# A nanobody against the Cas3 HD domain, mutation by mutation

The starting design was a nanobody directed at the HD domain of the CRISPR-associated endonuclease/helicase Cas3 from Thermus thermophilus. Every structure and outcome here is a model's prediction, not an experimental result.

Target sequence: SGNPFHPLLAHMLDTAAVALAVLRMEPPRTRALYAEDWGLPEEGALAWAAALVGLHDLGKASPVFQAGWEEGKERVQRAGLPFGELLDWVAHGVFTELFLRRLLKEKGLPERAANDLAAALGAHHGFPANAEEKSRARRHLRTEDPLWKEARRWLLEEVFRRLGAPLPPSQGNGEARPEAVLRVMALASFADWV

Starting nanobody: QVQLVESGGGLVQAGGSLRLSCAASGSGSDFILMGWYRQAPGKQRELVAAIVGHRYTKYADSVKGRFTISRGNAKNTVYLQMNSLSVEDTAVYYCAAAYEGPSTSSITEGEFAYWGQGTQVTVSS

Co-folded model of the target and the binder:
């Protein structure tokens, strides 16, 4: 394929697979909580949570991150993904939040749920982004070539497709329950640790 | 186990130059964050310079323009080129590293998981 992010996709799928294995080994009550959290049959809820966990590193599909490593930079350049103006470092978790806010909404999640999940997945290392960090990340995105967003959309869609993850139905005012978001955040932290 | 080993410290006259090196052993993965701290007697340990990947650098104001941090071609190596040294640069210099990049633009000590034992730099007048 012409997409330079096959290695990142493989890593994201590995992380998702670890998360899914962990979930399938949990007690029946814990697995039922995921089904309750998202209003999905149990198997679908586990696939949904695992897919989200697989996406926690989506921010690595950014010019800032890829420019920091010569091999990645060369691979991305060969694939025709242009680098814009590169400013100071921005942690990939900040980008993960910003990218998922938009992409989860595009996939069909209500705005509030997409924002909450994106924030949780971007901050799974315990360090939520502040306004200054988000502003710096947004400055990078202002001049980013659209091919980068297309590549990230491909990554997200492949993760969901490979896991067979369904989209949960809307609930109430379009918010995800706080405990549901926290369970995904905790799972992401654990899966990343392993 | 992961070990960071500094080298290149020593005695140098004011105005001189010195290059510190740090190499990791026991690590199978690349460190995203590497850096140098220093501690003078009776003072708090302070960041001198940090590098994320091979590109993104940060310097203490007191060393900007005089010191340069860089990564080596060898895996998990970092250098500090110190020029125009003054007696105020006398300190023990510590190499530090982490597998994760910094979570904020203000790189704090807590971001670093691994630390070297330090190398003495003494600047004589």

Numbering runs sequentially along each chain, not by an antibody scheme. The nanobody sat across two target tryptophans, W69 and W89. Its D30 and I32 in CDR1 and H54 in CDR2 lay against the first, while V52 and Y56 in CDR2 and P102 in CDR3 met the second. Further along CDR3, T104 and S105 reached the target's helical residues E133 and R136.

## 1. V52I/P102Y/T104R

V52 and P102 both rested on target W89, and T104 hydrogen-bonded through its backbone to target E133. With these three mutations, the complex was predicted to be probably less stable, so the starting design remained the current lead. The mutant could not be placed reliably. All three side chains grew, making crowding possible, but none could be singled out.

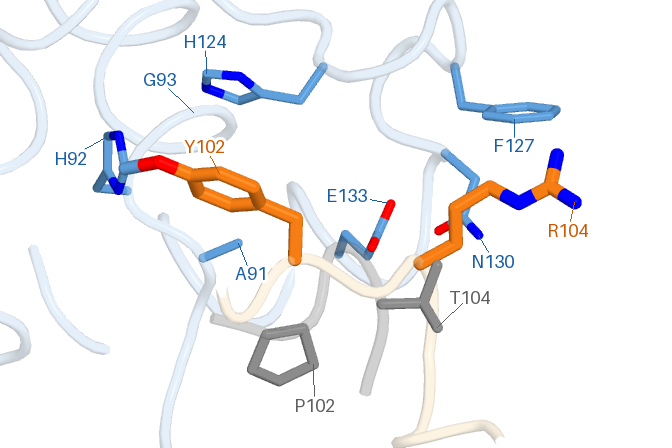
P102Y and T104R near target H92, F127 and E133, with old side chains gray, new ones orange and target residues blue. Only one of the repeated predictions is pictured each time, with dashes for its possible hydrogen bonds; a bond that most other predictions lack is treated as absent in the text.

## 2. D30R

D30 leaned on target W69. Under this charge reversal, the modelled complex stayed about as stable as before, and the mutation was not kept. Arginine lay against the same tryptophan, suggesting that this contact did not depend on the sign of the charge.

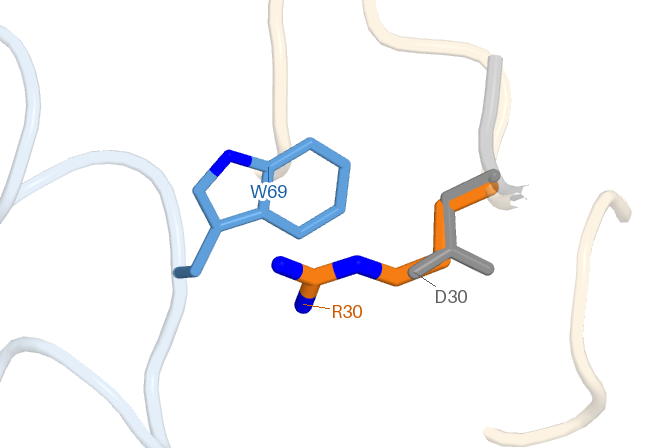
D30R beside target W69.

## 3. Y56R/S105W

Y56 hydrogen-bonded to the backbone of target V64 and touched V64, D88 and W89, while S105 bonded to target R136. When both were replaced, the predicted verdict for binding was severe impairment, and the pair was dropped. No dependable binding mode emerged. Losing the tyrosine's combination of ring packing and hydrogen bonding was a plausible cause, though it was not tested alone.

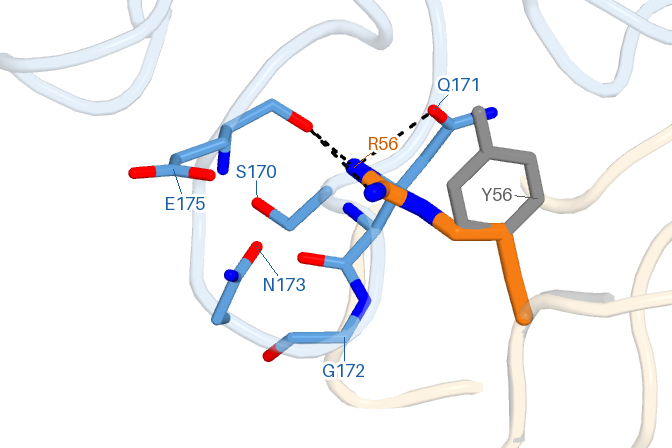
Y56R near target S170, Q171 and E175, with the earlier binder superposed on the mutant's pose.

## 4. D30R/G53M/G101P

D30 touched target W69. G53 in CDR2 only grazed target G68 and W69, as G101 in CDR3 did W89. Once the binder acquired these mutations, the complex was predicted to be far more stable, and this mutant became the current lead.

M53 reached target F65, G68, W69 and W89, bridging both tryptophans. P101 met target F65 and H92, and R30 added a salt bridge to target E71. The binder's I32 lost its packing, while its framework R71 came against target W69. Methionine probably filled an aromatic hollow that glycine had left empty, and proline may have stiffened CDR3, but their shares could not be separated.

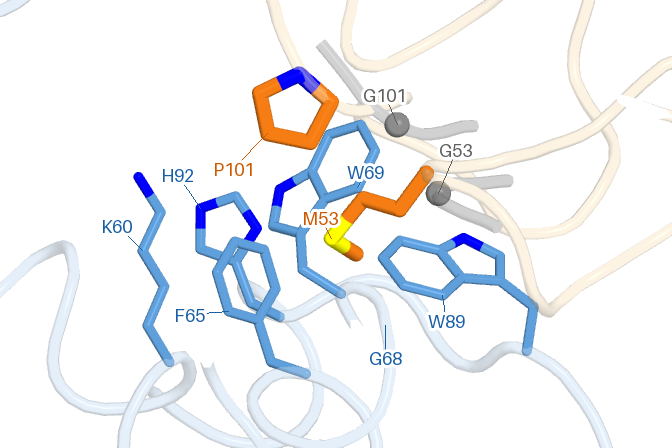
G53M and G101P among target F65, G68, W69, W89 and H92.

## 5. H54D/T104R

H54 lay on target W69 and E70 and bonded to the backbones of G68 and E70. T104 by now only brushed target W89, A91 and E133. Owing to this pair, the modelled complex strengthened, and both mutations were carried forward.

D54 kept both hydrogen bonds despite sitting near the like charge of target E71, and the neighbouring binder residues R55 and Y56 gained contacts with target G68. R104 met target F127 and formed a salt bridge with E133. Either a better-seated CDR2 or the arginine's reach could have been responsible.

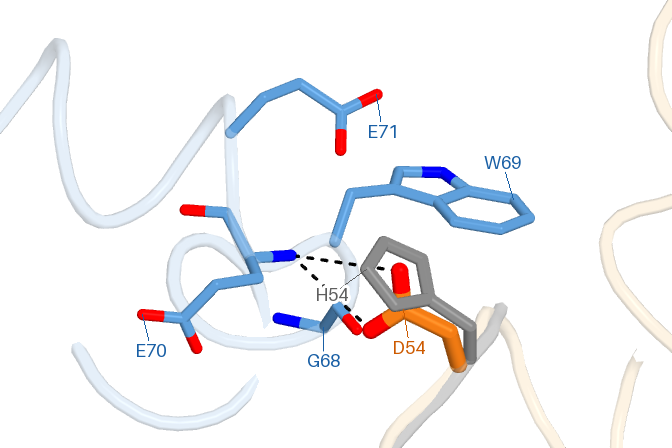
H54D alongside target G68, W69, E70 and E71.

## 6. I32N/V52I/P102R

I32 scarcely reached target W69, whereas V52 and P102 sat against target W89. With all three changed, the computed verdict was a large impairment, and the current lead stood. The model found no convincing placement. Swapping a compact proline for a long, charged residue beside a tryptophan may have hurt, although the other mutations clouded that reading.

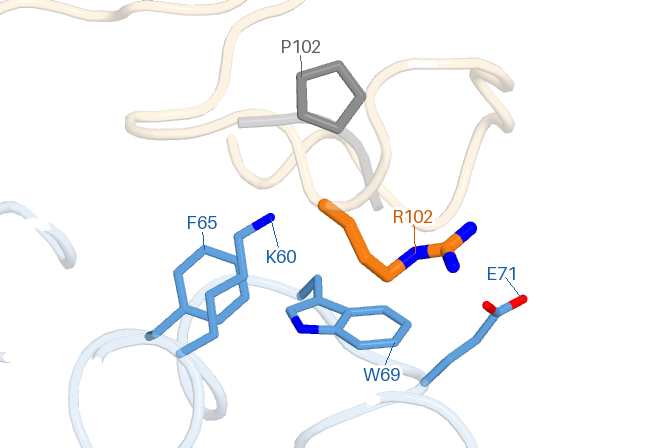
P102R near target K60, F65, W69 and E71, with the earlier binder superposed on the mutant's pose.

## 7. M53Y/R55W

M53 occupied the aromatic hollow, and R55 bonded to the backbones of target A67 and G68 and paired with E70. Given aromatic rings at both positions, the complex was predicted to be much less stable, and neither was kept. Its geometry was too uncertain to read. The rings may have been too bulky, and tryptophan could not have preserved the salt bridge.

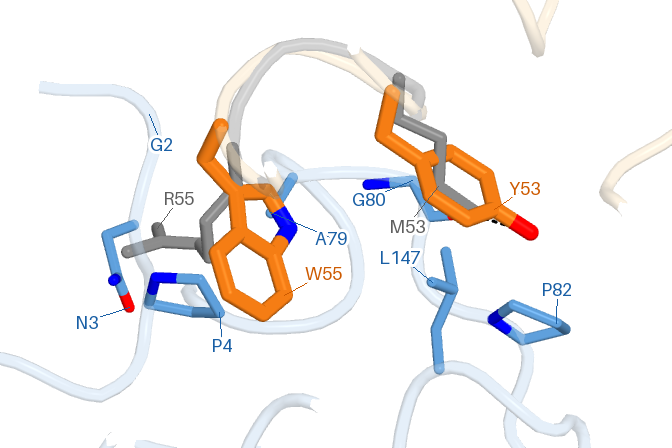
M53Y and R55W near target P4, A79, P82 and L147, with the earlier binder superposed on the mutant's pose.

## 8. S105W

In the current lead, S105 hydrogen-bonded to target E133 through both backbone and side chain. After this mutation, the modelled complex held about as before, so serine stayed. W105 lay against target W89, while binder R104 exchanged its salt bridge for a bond to the backbone of target P128. New packing seemingly offset the lost polar contacts.

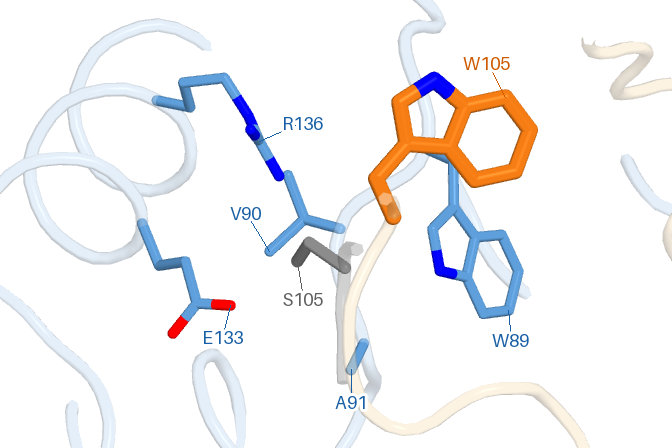
S105W with target W89, A91, E133 and R136.

## 9. R30W/M53H/S105Y

R30 touched target W69 and paired with E71, M53 spanned the target's tryptophans, and S105 held target E133. When these mutations were introduced, the prediction was for greatly impaired binding, and they were discarded. There was no trustworthy structure to inspect. A polar, rigid histidine might suit the hollow poorly, but the other two changes could have contributed.

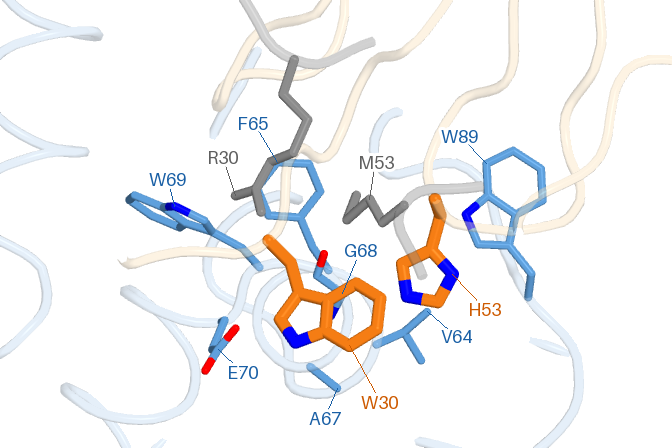
M53H and R30W around target F65, G68, W69 and W89.

## 10. M53V

M53, in contact with target F65, G68, W69 and W89, was now changed alone. With valine there, the complex was expected to be far less stable, and methionine was retained. Although the mutant's position was unresolved, the result tied the loss to this one site. Hydrophobicity was evidently not enough, and a short, branched side chain probably could not reach across the hollow.

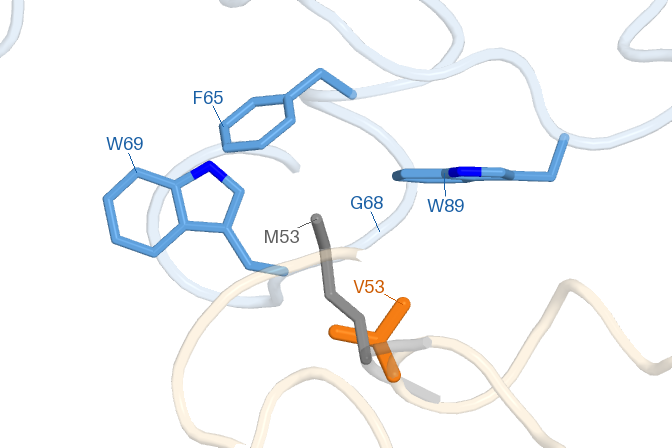
M53V amid target F65, G68, W69 and W89.

## 11. V52I

V52 rested on target W89. Owing to one extra carbon, the modelled complex strengthened slightly, and this mutant became the current lead. I52 touched the same tryptophan and gained no new partner, so it perhaps just fitted more snugly. That suggested the setbacks in mutants 1 and 6 came from their other mutations, which in both cases included replacing P102.

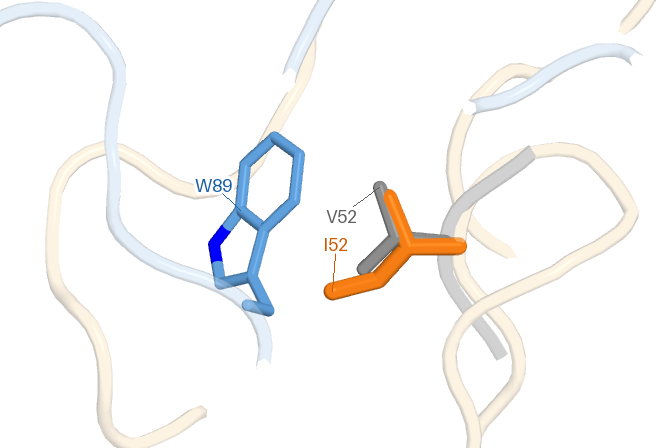
V52I against target W89.

## 12. M53F/Y56N

M53 filled the hollow, and Y56 bonded to the backbone of target V64 while touching V64, G68, D88 and W89. With both replaced, the computed verdict was heavy impairment, leaving the current lead unchanged. No reliable contacts could be assigned. Phenylalanine may have been too rigid, asparagine too small, or both.

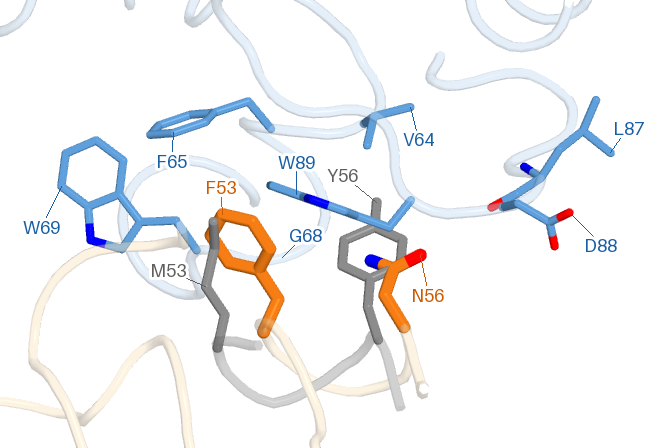
M53F and Y56N with target V64, F65, W69, D88 and W89.

## 13. R104T

R104 lay on target F127 and formed a salt bridge with E133. With threonine restored, the complex was predicted to be about as stable as before, and arginine stayed. T104 still reached target F127, so the salt bridge appeared dispensable. By inference, H54D had supplied most of the gain in mutant 5.

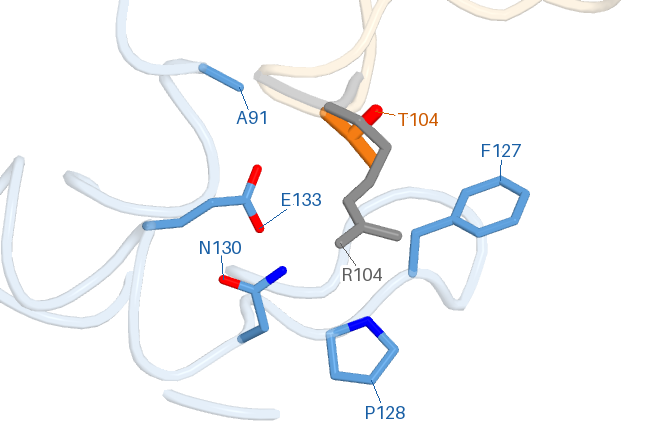
R104T near target F127, P128 and E133.

## 14. R30D/M53G/R104T

This mutant restored three starting residues, replacing R30 and R104, which paired with target E71 and E133, and M53 in the hollow. As a result, the modelled complex weakened greatly, and the reversions were not kept. D30 and G53 hardly reached target W69, while T104 still met target F127. Since the exchanges at 30 and 104 had each made little difference alone, the emptied hollow was the likeliest cause.

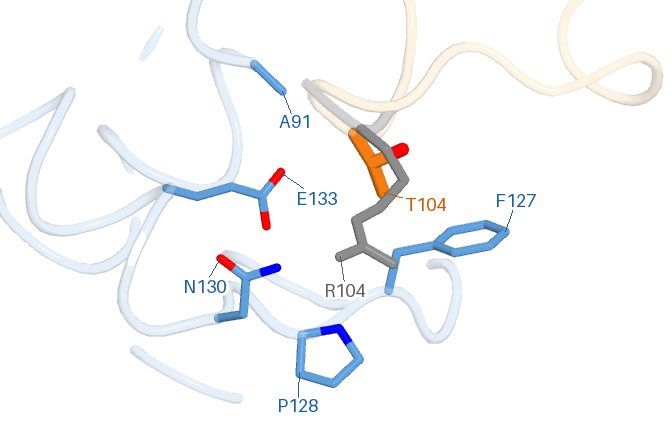
The R104T mutation of this triple mutant, near target F127, N130 and E133.

## 15. R30N

R30 leaned on target W69 and paired with E71. When asparagine was introduced, the predicted verdict was improvement, and the mutant became the current lead. N30 kept the tryptophan contact without the salt bridge, and binder D54 no longer sat close to target E71. Relief of that repulsion may have helped, as may a shorter, neutral side chain, but the contacts did not settle it.

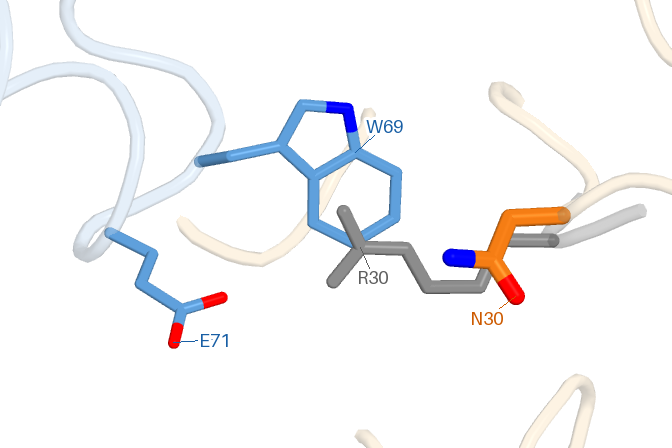
R30N beside target W69 and E71.

## 16. D54H

D54 touched target W69 and bonded to the backbones of G68 and E70. Once the binder regained histidine, the complex was predicted to be far less stable, so aspartate remained.

H54 kept the contacts with target G68 and W69 but lacked the E70 bond. Binder R55 and Y56 each lost a contact with target G68, the same ones they had gained when aspartate arrived. Histidine had managed the E70 bond in an earlier design, so aspartate's advantage more likely lay in seating the whole CDR2 turn.

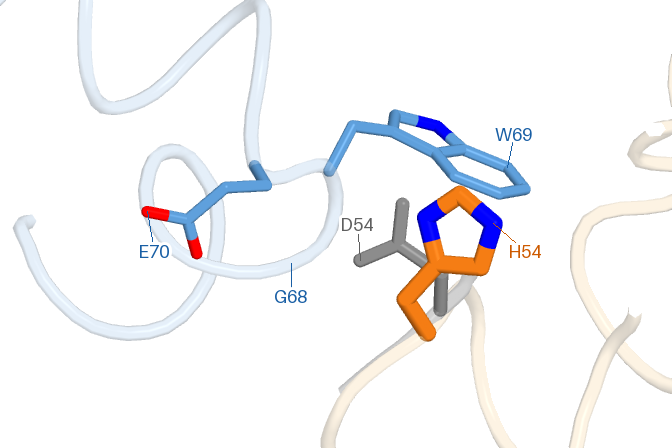
D54H alongside target G68, W69 and E70.

## 17. R104K

R104 still contacted target F127 and E133. With lysine in its place, the modelled complex held much as before, and the current lead stood. K104 lay on target F127 without a salt bridge, again suggesting that the charge pair added little.

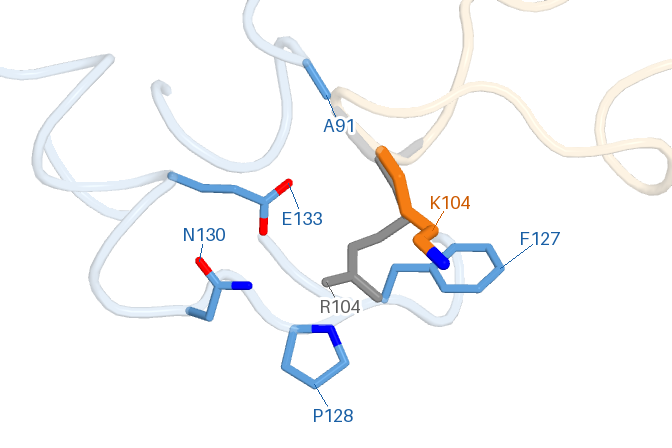
R104K near target F127, N130 and E133.

## 18. S103Q

S103 in CDR3 only skimmed target A91 and H125. When glutamine was introduced, the computed verdict was essentially no change, and serine was kept. Q103 touched and hydrogen-bonded to target H125, but binder N30 and P101 slipped off target W69 and W89, respectively. The gains and losses may have cancelled.

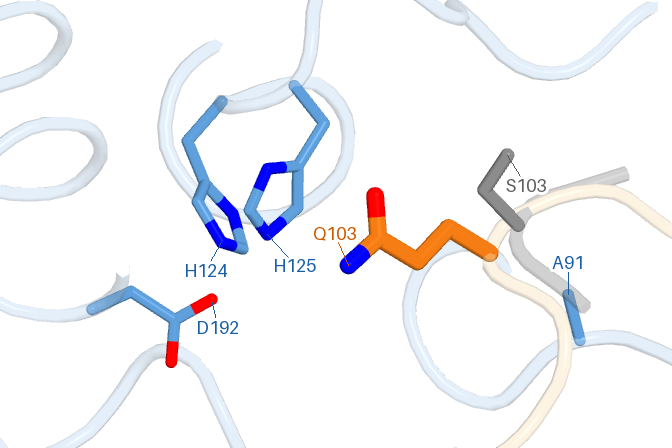
S103Q with target A91, H124, H125 and D192.

## 19. S103Q/R104N

S103 made only glancing contact with target A91 and H125, while R104 engaged target F127 and E133. With both mutations, the complex was predicted to be about as stable as before, and neither was adopted. Q103 lay against target H125 and N104 against target F127, consistent with a permissive stretch of CDR3.

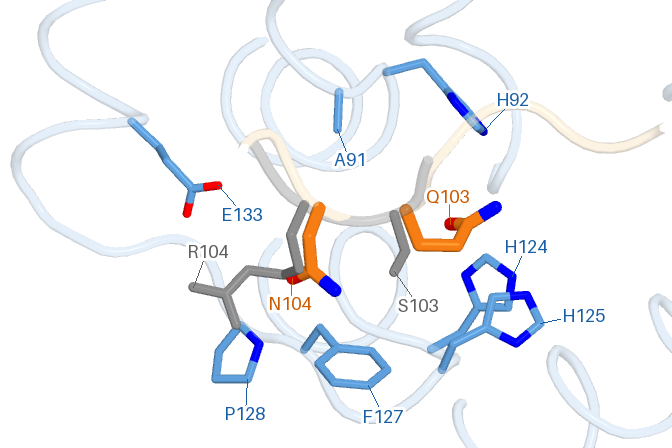
S103Q and R104N among target H92, H125, F127 and E133.

## The final design and what the target wants

The best design was mutant 15, which carried D30N/V52I/G53M/H54D/G101P/T104R relative to the start. It was predicted to bind far better than the starting nanobody, and its interface was modelled with confidence.

Final nanobody: QVQLVESGGGLVQAGGSLRLSCAASGSGSNFILMGWYRQAPGKQRELVAAIIMDRYTKYADSVKGRFTISRGNAKNTVYLQMNSLSVEDTAVYYCAAAYEPPSRSSITEGEFAYWGQGTQVTVSS

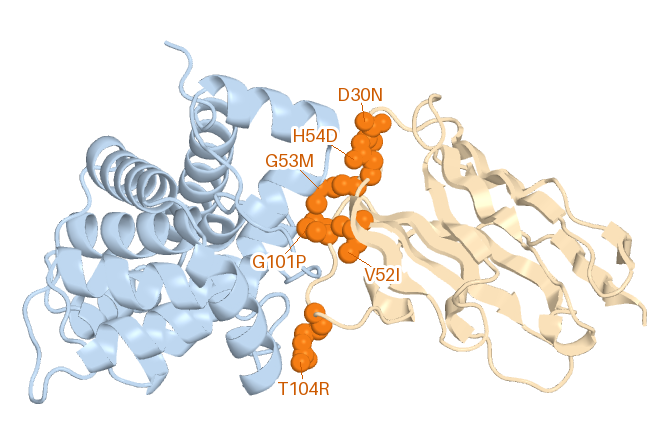
The final complex, with the target pale blue, the binder pale orange and side chains that differ from the start shown as orange spheres.

The predictions favored a binder whose CDR2 filled the hollow among target F65, W69 and W89 and hydrogen-bonded to the nearby backbone at V64, A67, G68 and E70. The clearest preferences on the binder were for a long, flexible methionine at 53 and for aspartate over histidine at 54. Neutral asparagine at 30 helped, and isoleucine at 52 added a little. R55, Y56, P101 and P102 completed this core, although none was changed alone.

At 53, the predictions argued against valine directly, and against glycine and rings in combination with other mutations. Every mutant that replaced R55, Y56 or P102 also fared worse or probably worse. Binder positions 103 to 105 accepted varied side chains without predicted gain, and the salt bridges to target E71 and E133 were expendable. Overall, the models rewarded a close fit around the two target tryptophans more than extra polar contacts at the rim.